# Nanobody design against a Chitinophagaceae sigma-70 factor

The target is an RNA polymerase sigma-70 factor from Chitinophagaceae, possibly just one domain of the protein. Sigma factors direct bacterial RNA polymerase to promoters.

Target sequence: MLDVQDDIIVAFRQGDRAAFNTIYLQLRKPIITFCKYMVPLDDAEDITSDVFVRLWKFREQWNTINDVKAFLYVSARNGCLNFLKQQKTRSDKQKEIAGFLERQQEMILQSQIESELISLIKTEVDNLPDTCRTVFTLSYFEGYENAEIAERLSISDKTVRNLKSIALKTIKKNLESKGLQLSGILMLVQMIKRLP

The binder is a nanobody (VHH) of 115 residues. Both chains are numbered sequentially, without an antibody numbering scheme.

Starting design: EVQLVESGGGLVQTGDSLRLSCAASGSTFNIFGMAWFRQAPGKQRELVARVGMLGSTNYADFAKVRFTISRDTAKQTVYLQMSSLRPEDTAVYYCAVLTEYGYYWGQGTQVTVSS

The two are predicted to dock like this:
């Protein structure tokens, strides 16, 4: 029995433009958000558009929604890295991101490493204080905007931002002691947020 | 540029097994998917099986029971294990890979299954 996500991929593979539009509307914003951590917004939008054009071009290849997500995130990462390599002048933040992306290449492309990173992320998220955990989950796993989280939890936008900052710093500190970078891990989380 | 080398074809008897392999080489690239197709004389090329970047598989109906696709990402190689071969499986088998530069096709390897 195919689930709803797999049904859409079958139609998409066969050239159904409505299926492509559904995938685009669902995944465009997460991909732009991922790119914005690495490059300016205008460039993030351009990179994202290019990646979705290629997703359509190669539509016959995709078996599952997770294959689609993997392609989108790997291709977006590569676009961001290429952008950063071609800049004449880079900020210290851009230099750090470029170095991180170069180190993450083999981890992103190997499914067994991906499973280990997913487990590490879940462990660190589960160890967060309850409110921090809830805000992190709604933001990064469920894709809610800060205002939506604030409304859902009956707290201010400022409190949502503060809780996200605390959660990210805590997770980042713990994962860096294990040689892992949080931005690469968040990319993998976006790739798997729809896994069973 | 990506180059594909198929191997493992040959002449076999009904009921035999064969393992096809296809190695991708060339410039640095990411492989987003790999597939096997076949083309019998006088027929159109048809999908046999695909394997995705994360290991998902999709098979044509005729292949679901008797054939297994797999990949070795370290070697950038895709395999097709064919079992219980029949004369109607006689065809040229082509591998195909998707990279960030597009689809690439091998030259094909002949599989002939005699009675």
């Amino acid at each position: 029995m195919l689930d709803v996500q797999d049904d859409i991929i079958v139609a998409f593979r066969q050239g159904d433009r409505a299926a492509f539009n559904t995938i685009y509307l669902q995944l465009r914003k997460p991909i732009i958000t991922f790119c914005k951590y690495m490059v300016p917004l205008d460039d993030a939008e351009d990179i994202t558009s290019d990646v979705f054009v290629r997703l359509w071009k190669f539509r016959e290849q995709w078996n599952t929604i997770n294959d689609v997500k993997a392609f989108l995130y790997v291709s977006a990462r590569n676009g961001c890295l290429n952008f950063l390599k071609q800049q004449k002048t880079r900020s210290d933040k851009q230099k750090e991101i470029a170095g991180f992306l170069e180190r993450q290449q083999e981890m992103i492309l190997q499914s067994q490493i991906e499973s280990e990173l997913i487990s590490l992320i879940k462990t660190e998220v589960d160890n967060l204080p309850d409110t921090c955990r809830t805000v992190f989950t709604l933001s990064y796993f469920e894709g809610y905007e800060n205002a939506e989280i604030a409304e859902r939890l009956s707290i201010s936008d400022k409190t949502v931002r503060n809780l996200k900052s605390i959660a990210l710093k805590t997770i980042k500190k713990n994962l860096e002691s294990k040689g892992l970078q949080l931005s690469g891990i968040l990319m993998l989380v976006q790739m798997i947020k729809r896994l069973p | 540029e990506v180059q594909l080398v198929e191997s493992g074809g040959g002449l076999v008897q009904t009921g035999d097994s064969l393992r096809l392999s296809c190695a991708a080489s060339g410039s640095t690239f990411n492989i987003f998917g790999m597939a096997w197709f076949r083309q019998a004389p006088g027929k159109q090329r048809e999908l046999v099986a695909r394997v995705g970047m994360l290991g998902s598989t999709n098979y044509a109906d005729f292949a679901k029971v008797r054939f297994t696709i797999s990949r070795d990402t370290a070697k950038q190689t895709v395999y097709l294990q064919m079992s219980s071969l029949r004369p109607e499986d006689t065809a040229v088998y082509y591998c195909a890979v998707l990279t960030e530069y597009g689809y690439y096709w091998g030259q094909g390897t002949q599989v002939t299954v005699s009675s």

The site is a helical surface carrying target F58, N66, D67, A70, F71 and V74, together with the loop from E60 to T64. All structures and outcomes here are computed, not measured, so every verdict on binding is a computational prediction.

At the start, binder N30 and F32 in CDR1 lie against target V74, with F32 also reaching W62 and F71. In CDR2, R50 hydrogen-bonds to the backbone of target E60, M53 rests on L109, L54 covers N66 and A70, and S56 hydrogen-bonds to N63 and D67. CDR3 sets L98 against target F58 and Q61. Each round alters the working design, the best one so far, and is compared with it.

## Around target F58 and Q61

Round 1 pairs G33R in CDR1 with G102L in CDR3. Binder G33 only grazes target Q61, and G102 only grazes target F58. The variant ranks far worse, and the model cannot place it on the target with confidence. Either new side chain might crowd the interface or restrict a loop that relies on glycine's flexibility, but the two effects cannot be separated.

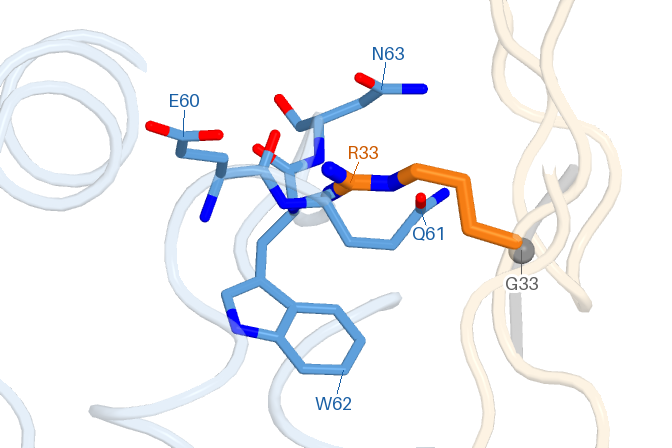
G33R laid onto the earlier pose near target E60, Q61, W62 and N63, with the old side chain in gray, the new one in orange and target residues in blue. These views use one predicted model apiece and draw its polar contacts as dashes; some don't hold up in repeat predictions, and the text doesn't count them.

Round 2 makes the change L98I, at the binder leucine that sits against target F58 and Q61. This is expected to be a weaker binder, and its pose is uncertain. Isoleucine is the same size as leucine but branches closer to the backbone, so the likely problem is shape.

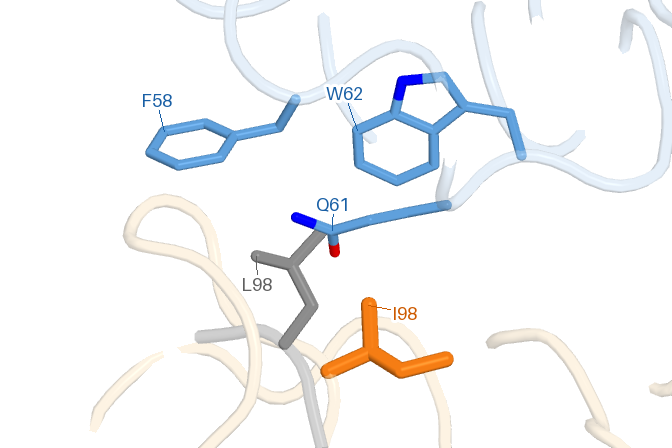
L98I beside target F58, Q61 and W62.

Round 3 combines V51H and M53L in CDR2. Binder V51 makes only marginal contact with target Q61, while M53 leans on target L109. The calculation strongly disfavors the pair and finds no reliable pose. Histidine brings a polar ring to a hydrophobic position, and leucine lacks methionine's flexible reach. Either could be responsible.

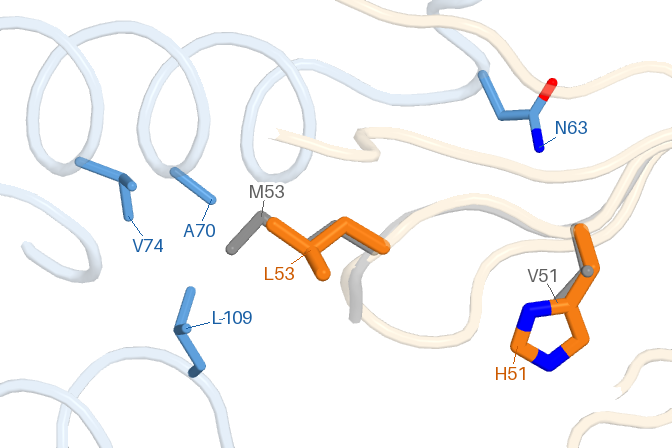
M53L and V51H laid onto the earlier pose, with target N63, A70, V74 and L109.

Round 4 returns to the leucine on target F58 and Q61 with L98V. The predicted effect is negative, with no dependable placement. Valine is shorter than leucine and branches early, as isoleucine does. Together, the two results suggest that this patch needs hydrophobic bulk held farther from the binder's backbone.

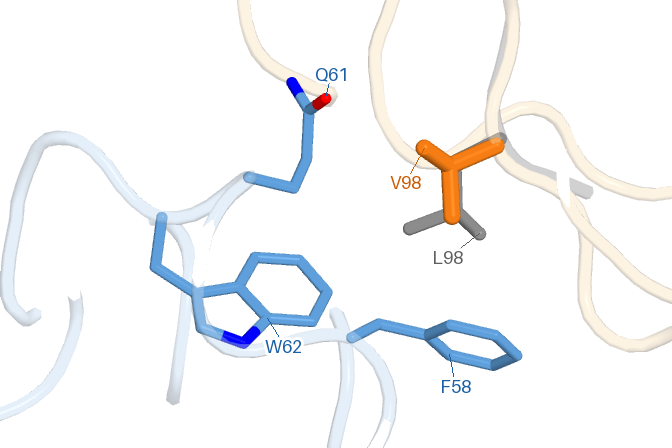
L98V laid onto the earlier pose beside target F58, Q61 and W62.

## Along target N63, N66 and D67

Round 5 introduces G52P in CDR2, where the glycine lightly brushes target Q61, N63 and D67. The change is predicted to be very damaging, and the complex no longer models convincingly. Proline adds bulk and locks the backbone, which may be hard to accommodate so close to the target loop.

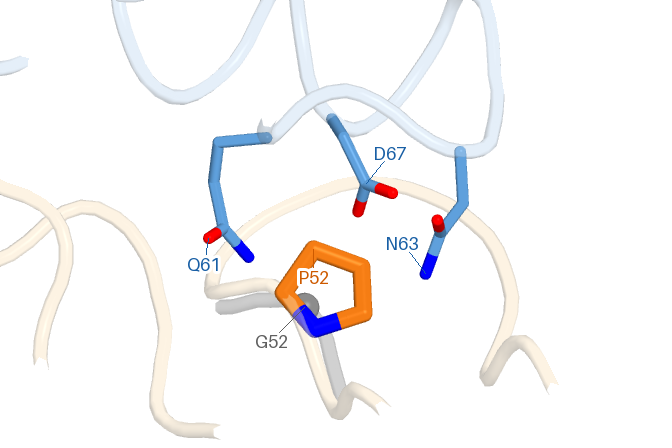
G52P laid onto the earlier pose near target Q61, N63 and D67.

Round 6 tests G33P with N58D. Binder G33 is just within reach of target Q61, and binder N58, in CDR2, has faint contact with target R13 and N63. The variant ranks worse and has no trustworthy pose. Proline could distort CDR1, or the new negative charge could be a poor match for a site containing target E60 and D67.

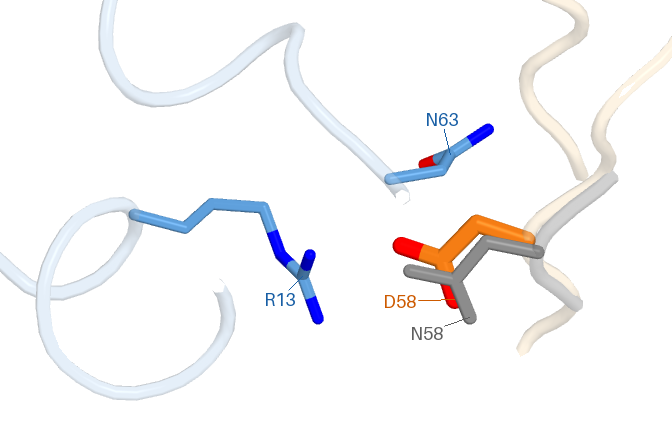
N58D laid onto the earlier pose near target R13 and N63.

Round 7 tries L54I, at the CDR2 residue covering target N66 and A70. A much weaker binder is expected, and its position on the target is unresolved. Isoleucine may fit less well than leucine here, while offering no side-chain hydrogen bond to the polar N66 and D67.

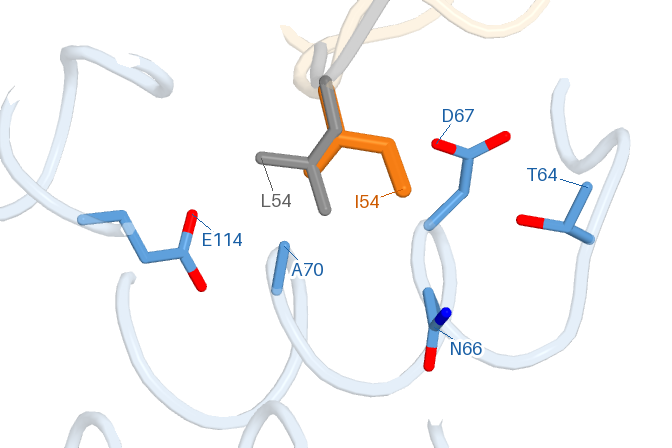
L54I laid onto the earlier pose among target T64, N66, D67, A70 and E114.

Round 8 brings together G33R and N58D, again replacing the glycine that skims target Q61 and the asparagine at the edge of target R13 and N63. The predicted effect is strongly negative, and no clear pose emerges. The variant differs from that of round 6 only at position 33, so arginine appears less suitable there than proline, perhaps because its large charged end is hard to bury.

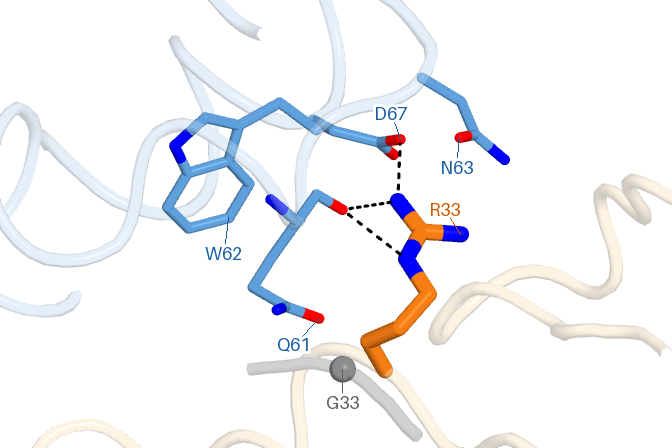
G33R among target Q61, W62, N63 and D67.

Round 9 makes G52F, at the glycine lying lightly over target Q61, N63 and D67. The calculation disfavors it and gives no firm placement. An aromatic ring probably needs more room than this position offers, although the loss is smaller than with proline.

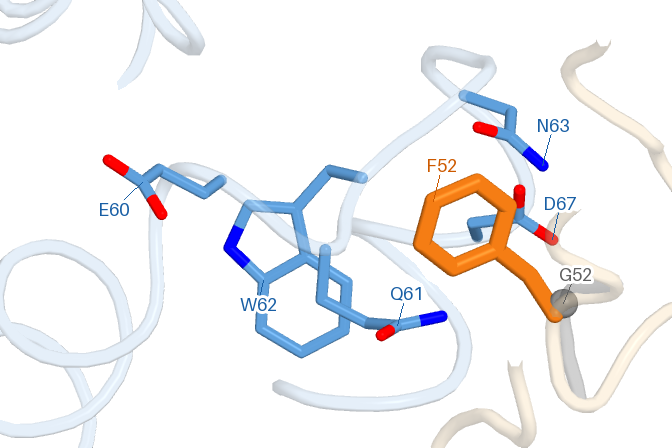
G52F laid onto the earlier pose against target E60, Q61, W62, N63 and D67.

Round 10 couples S56R with G102Y. Binder S56 nestles against target N63, hydrogen-bonds to it through both backbone and side chain, and also bonds to D67. Binder G102 has only slight contact with target F58. This variant ranks far worse, without a credible pose. Arginine could in principle pair with D67, but it seems too long to reproduce serine's close-range bonds. The tyrosine may also contribute to the loss.

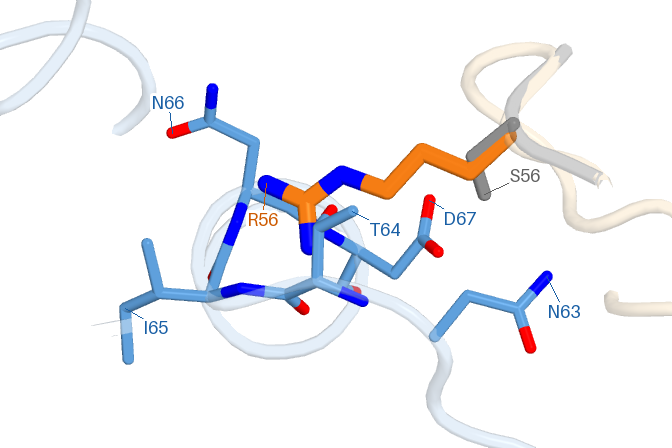
S56R laid onto the earlier pose along target N63, T64, I65, N66 and D67.

Round 11 replaces the leucine on target N66 and A70 through L54R. The change is predicted to be highly damaging, and the model settles on no convincing complex. Target D67 and E114 are nearby, but opposite charge is evidently not enough. The long side chain may not fit.

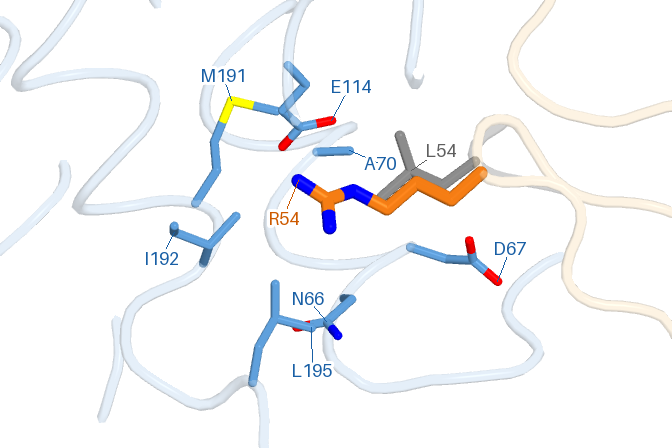
L54R laid onto the earlier pose, with target N66, D67, A70, E114, M191, I192 and L195.

Round 12 tries L54T at the same leucine over target N66 and A70. It is expected to be a stronger binder and becomes the working design. Binder T54 lies against target N66 and D67 and hydrogen-bonds to D67 through both side chain and backbone. Binder M53 now covers A70 and gains a backbone hydrogen bond to D67, while R50 gains one to N63.

Threonine branches just as isoleucine does, so branching alone cannot explain round 7. A small side chain with a hydroxyl probably suits the target aspartate and lets CDR2 settle closer.

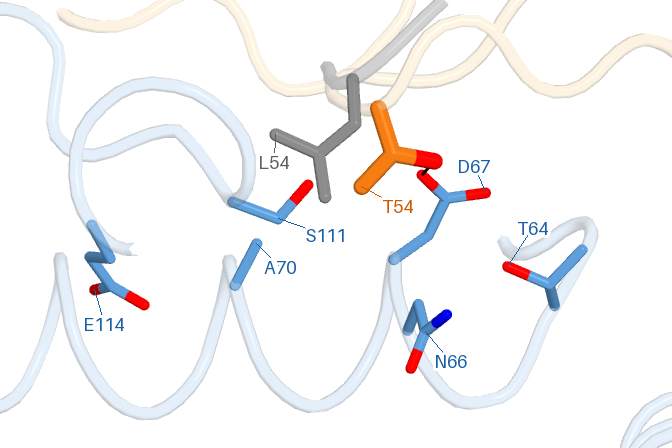
L54T among target T64, N66, D67, A70, S111 and E114.

## The CDR1 and CDR3 contacts and their CDR2 neighbors

Round 13 pairs N30T with S56N. In the working design, binder N30 rests on target V74 and hydrogen-bonds to N78, while S56 keeps its bonds to target N63 and D67. The calculation heavily disfavors the variant, whose pose is uncertain. Both replacements remain polar, but they move the hydrogen-bonding groups: threonine may fall short of N78, and asparagine may overshoot serine's partners. Neither is tested alone.

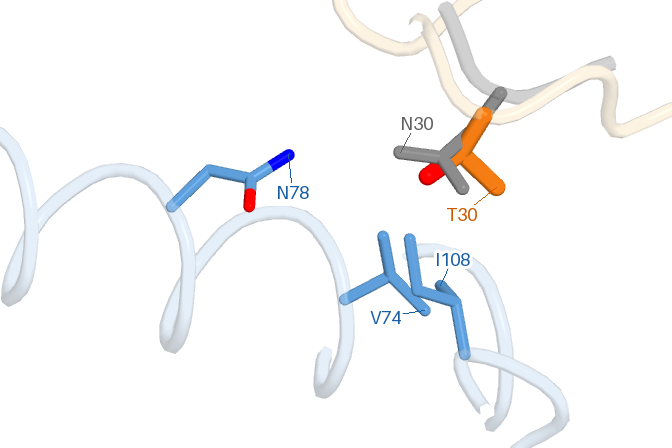
N30T near target V74, N78 and I108.

Round 14 makes G102S, at the CDR3 glycine that grazes target F58. The variant ranks better and takes over as the working design, keeping T54. The serine still hardly meets F58, so its own contacts do not explain the gain. The new interactions are next door: binder E100 forms a salt bridge with target R54 and lies against S75, and binder Y101 rests on R54.

Serine may steady CDR3 in a shape that presents these neighbors. Leucine and tyrosine at 102 appear only alongside other changes, so it is unclear whether a larger residue could do the same.

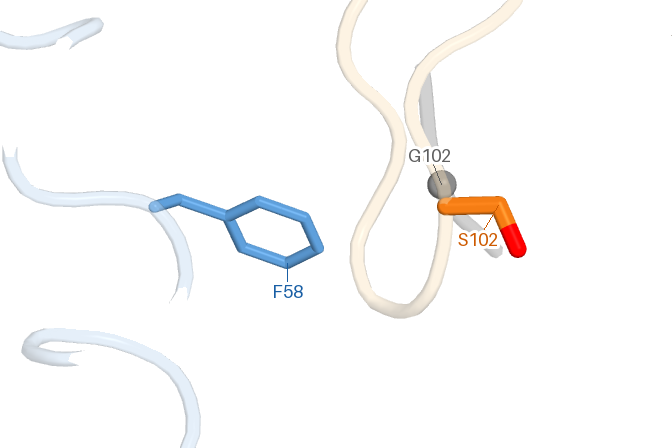
G102S beside target F58.

Round 15 combines G33M and N58S. By now binder G33 has no consistent contact with the target, and binder N58 remains on the fringe of target R13 and N63. The pair is predicted to be advantageous and joins T54 and S102 in the working design. Binder M33 fits against target Q61, W62, N63 and D67, and binder S58 hydrogen-bonds to N63. The backbone bonds from M53 and T54 to target D67 are lost.

Methionine is flexible and uncharged, so it may fill a space that suits neither charged arginine nor rigid proline, though the binder has also changed elsewhere since those rounds. Serine offers another short hydrogen-bonding group to N63. The gain belongs to the pair, as neither change is isolated.

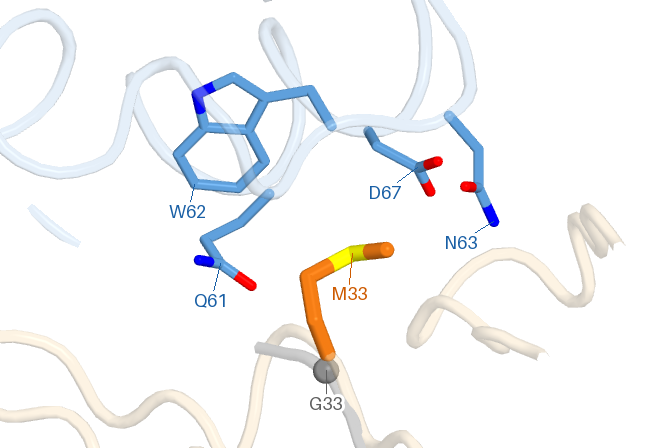
G33M against target Q61, W62, N63 and D67.

Round 16 tests G52D with S58T. Binder G52 just reaches target N63 and D67, and binder S58 is hydrogen-bonded to N63. The result is expected to be a far weaker binder, with no reliable pose, and the working design stays as it is. Aspartate would put a negative charge near target D67, at a position where proline and phenylalanine are also disfavored. Threonine's extra methyl group could disturb the bond to N63 as well.

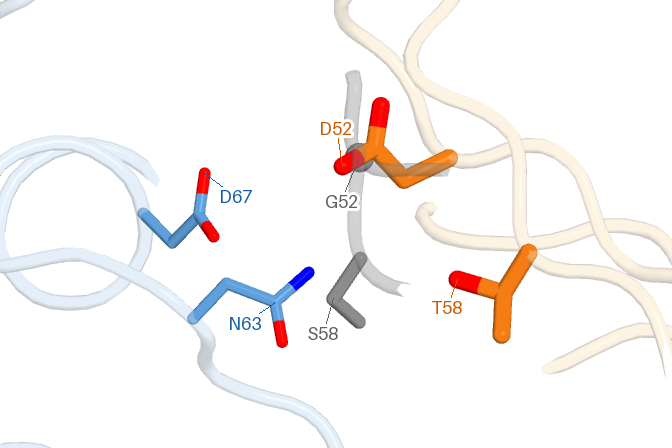
G52D and S58T near target N63 and D67.

## The whole interface

The best design is the one from round 15, carrying G33M, L54T, N58S and G102S. It ranks far better than the start, and its interface is predicted with confidence.

Final design: EVQLVESGGGLVQTGDSLRLSCAASGSTFNIFMMAWFRQAPGKQRELVARVGMTGSTSYADFAKVRFTISRDTAKQTVYLQMSSLRPEDTAVYYCAVLTEYSYYWGQGTQVTVSS

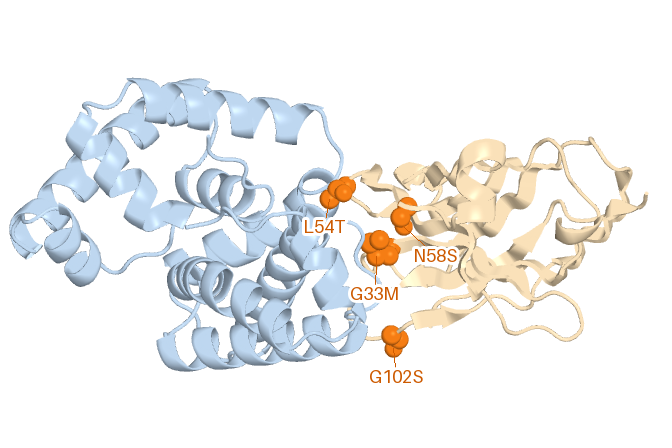
The whole final complex, with the target in pale blue, the binder in pale orange and the side chains that differ from the start as orange spheres.

## What the target wants from a binder

Around target N63 and D67, the predictions favor small hydroxyl side chains: threonine at binder 54 and serine at 56 and 58. Beside them, a flexible, uncharged methionine at 33 covers target Q61, W62, N63 and D67, and binder R50 meets Q61 and N63. The support for M33 and S58 is shared.

Hydrophobic contacts flank this polar center. The best design keeps binder F32 on target F71 and V74, M53 on A70 and L109, and L98 on F58, Q61 and W62. Among the polar contacts farther out, binder N30 and E100 hydrogen-bond to target N78, and Y103 to Q61. Binder E100 and Y101 engage target R54 with an acidic group and an aromatic ring, apparently helped by serine at 102.

The predictions argue against replacing binder G52, using isoleucine or valine at 98, or using isoleucine or arginine at 54. Arginine at 33 or 56 and aspartate at 58 also look unpromising, though they are seen only in pairs. Near target D67, the calculations favor a short, neutral hydrogen-bonding side chain over a long one of opposite charge.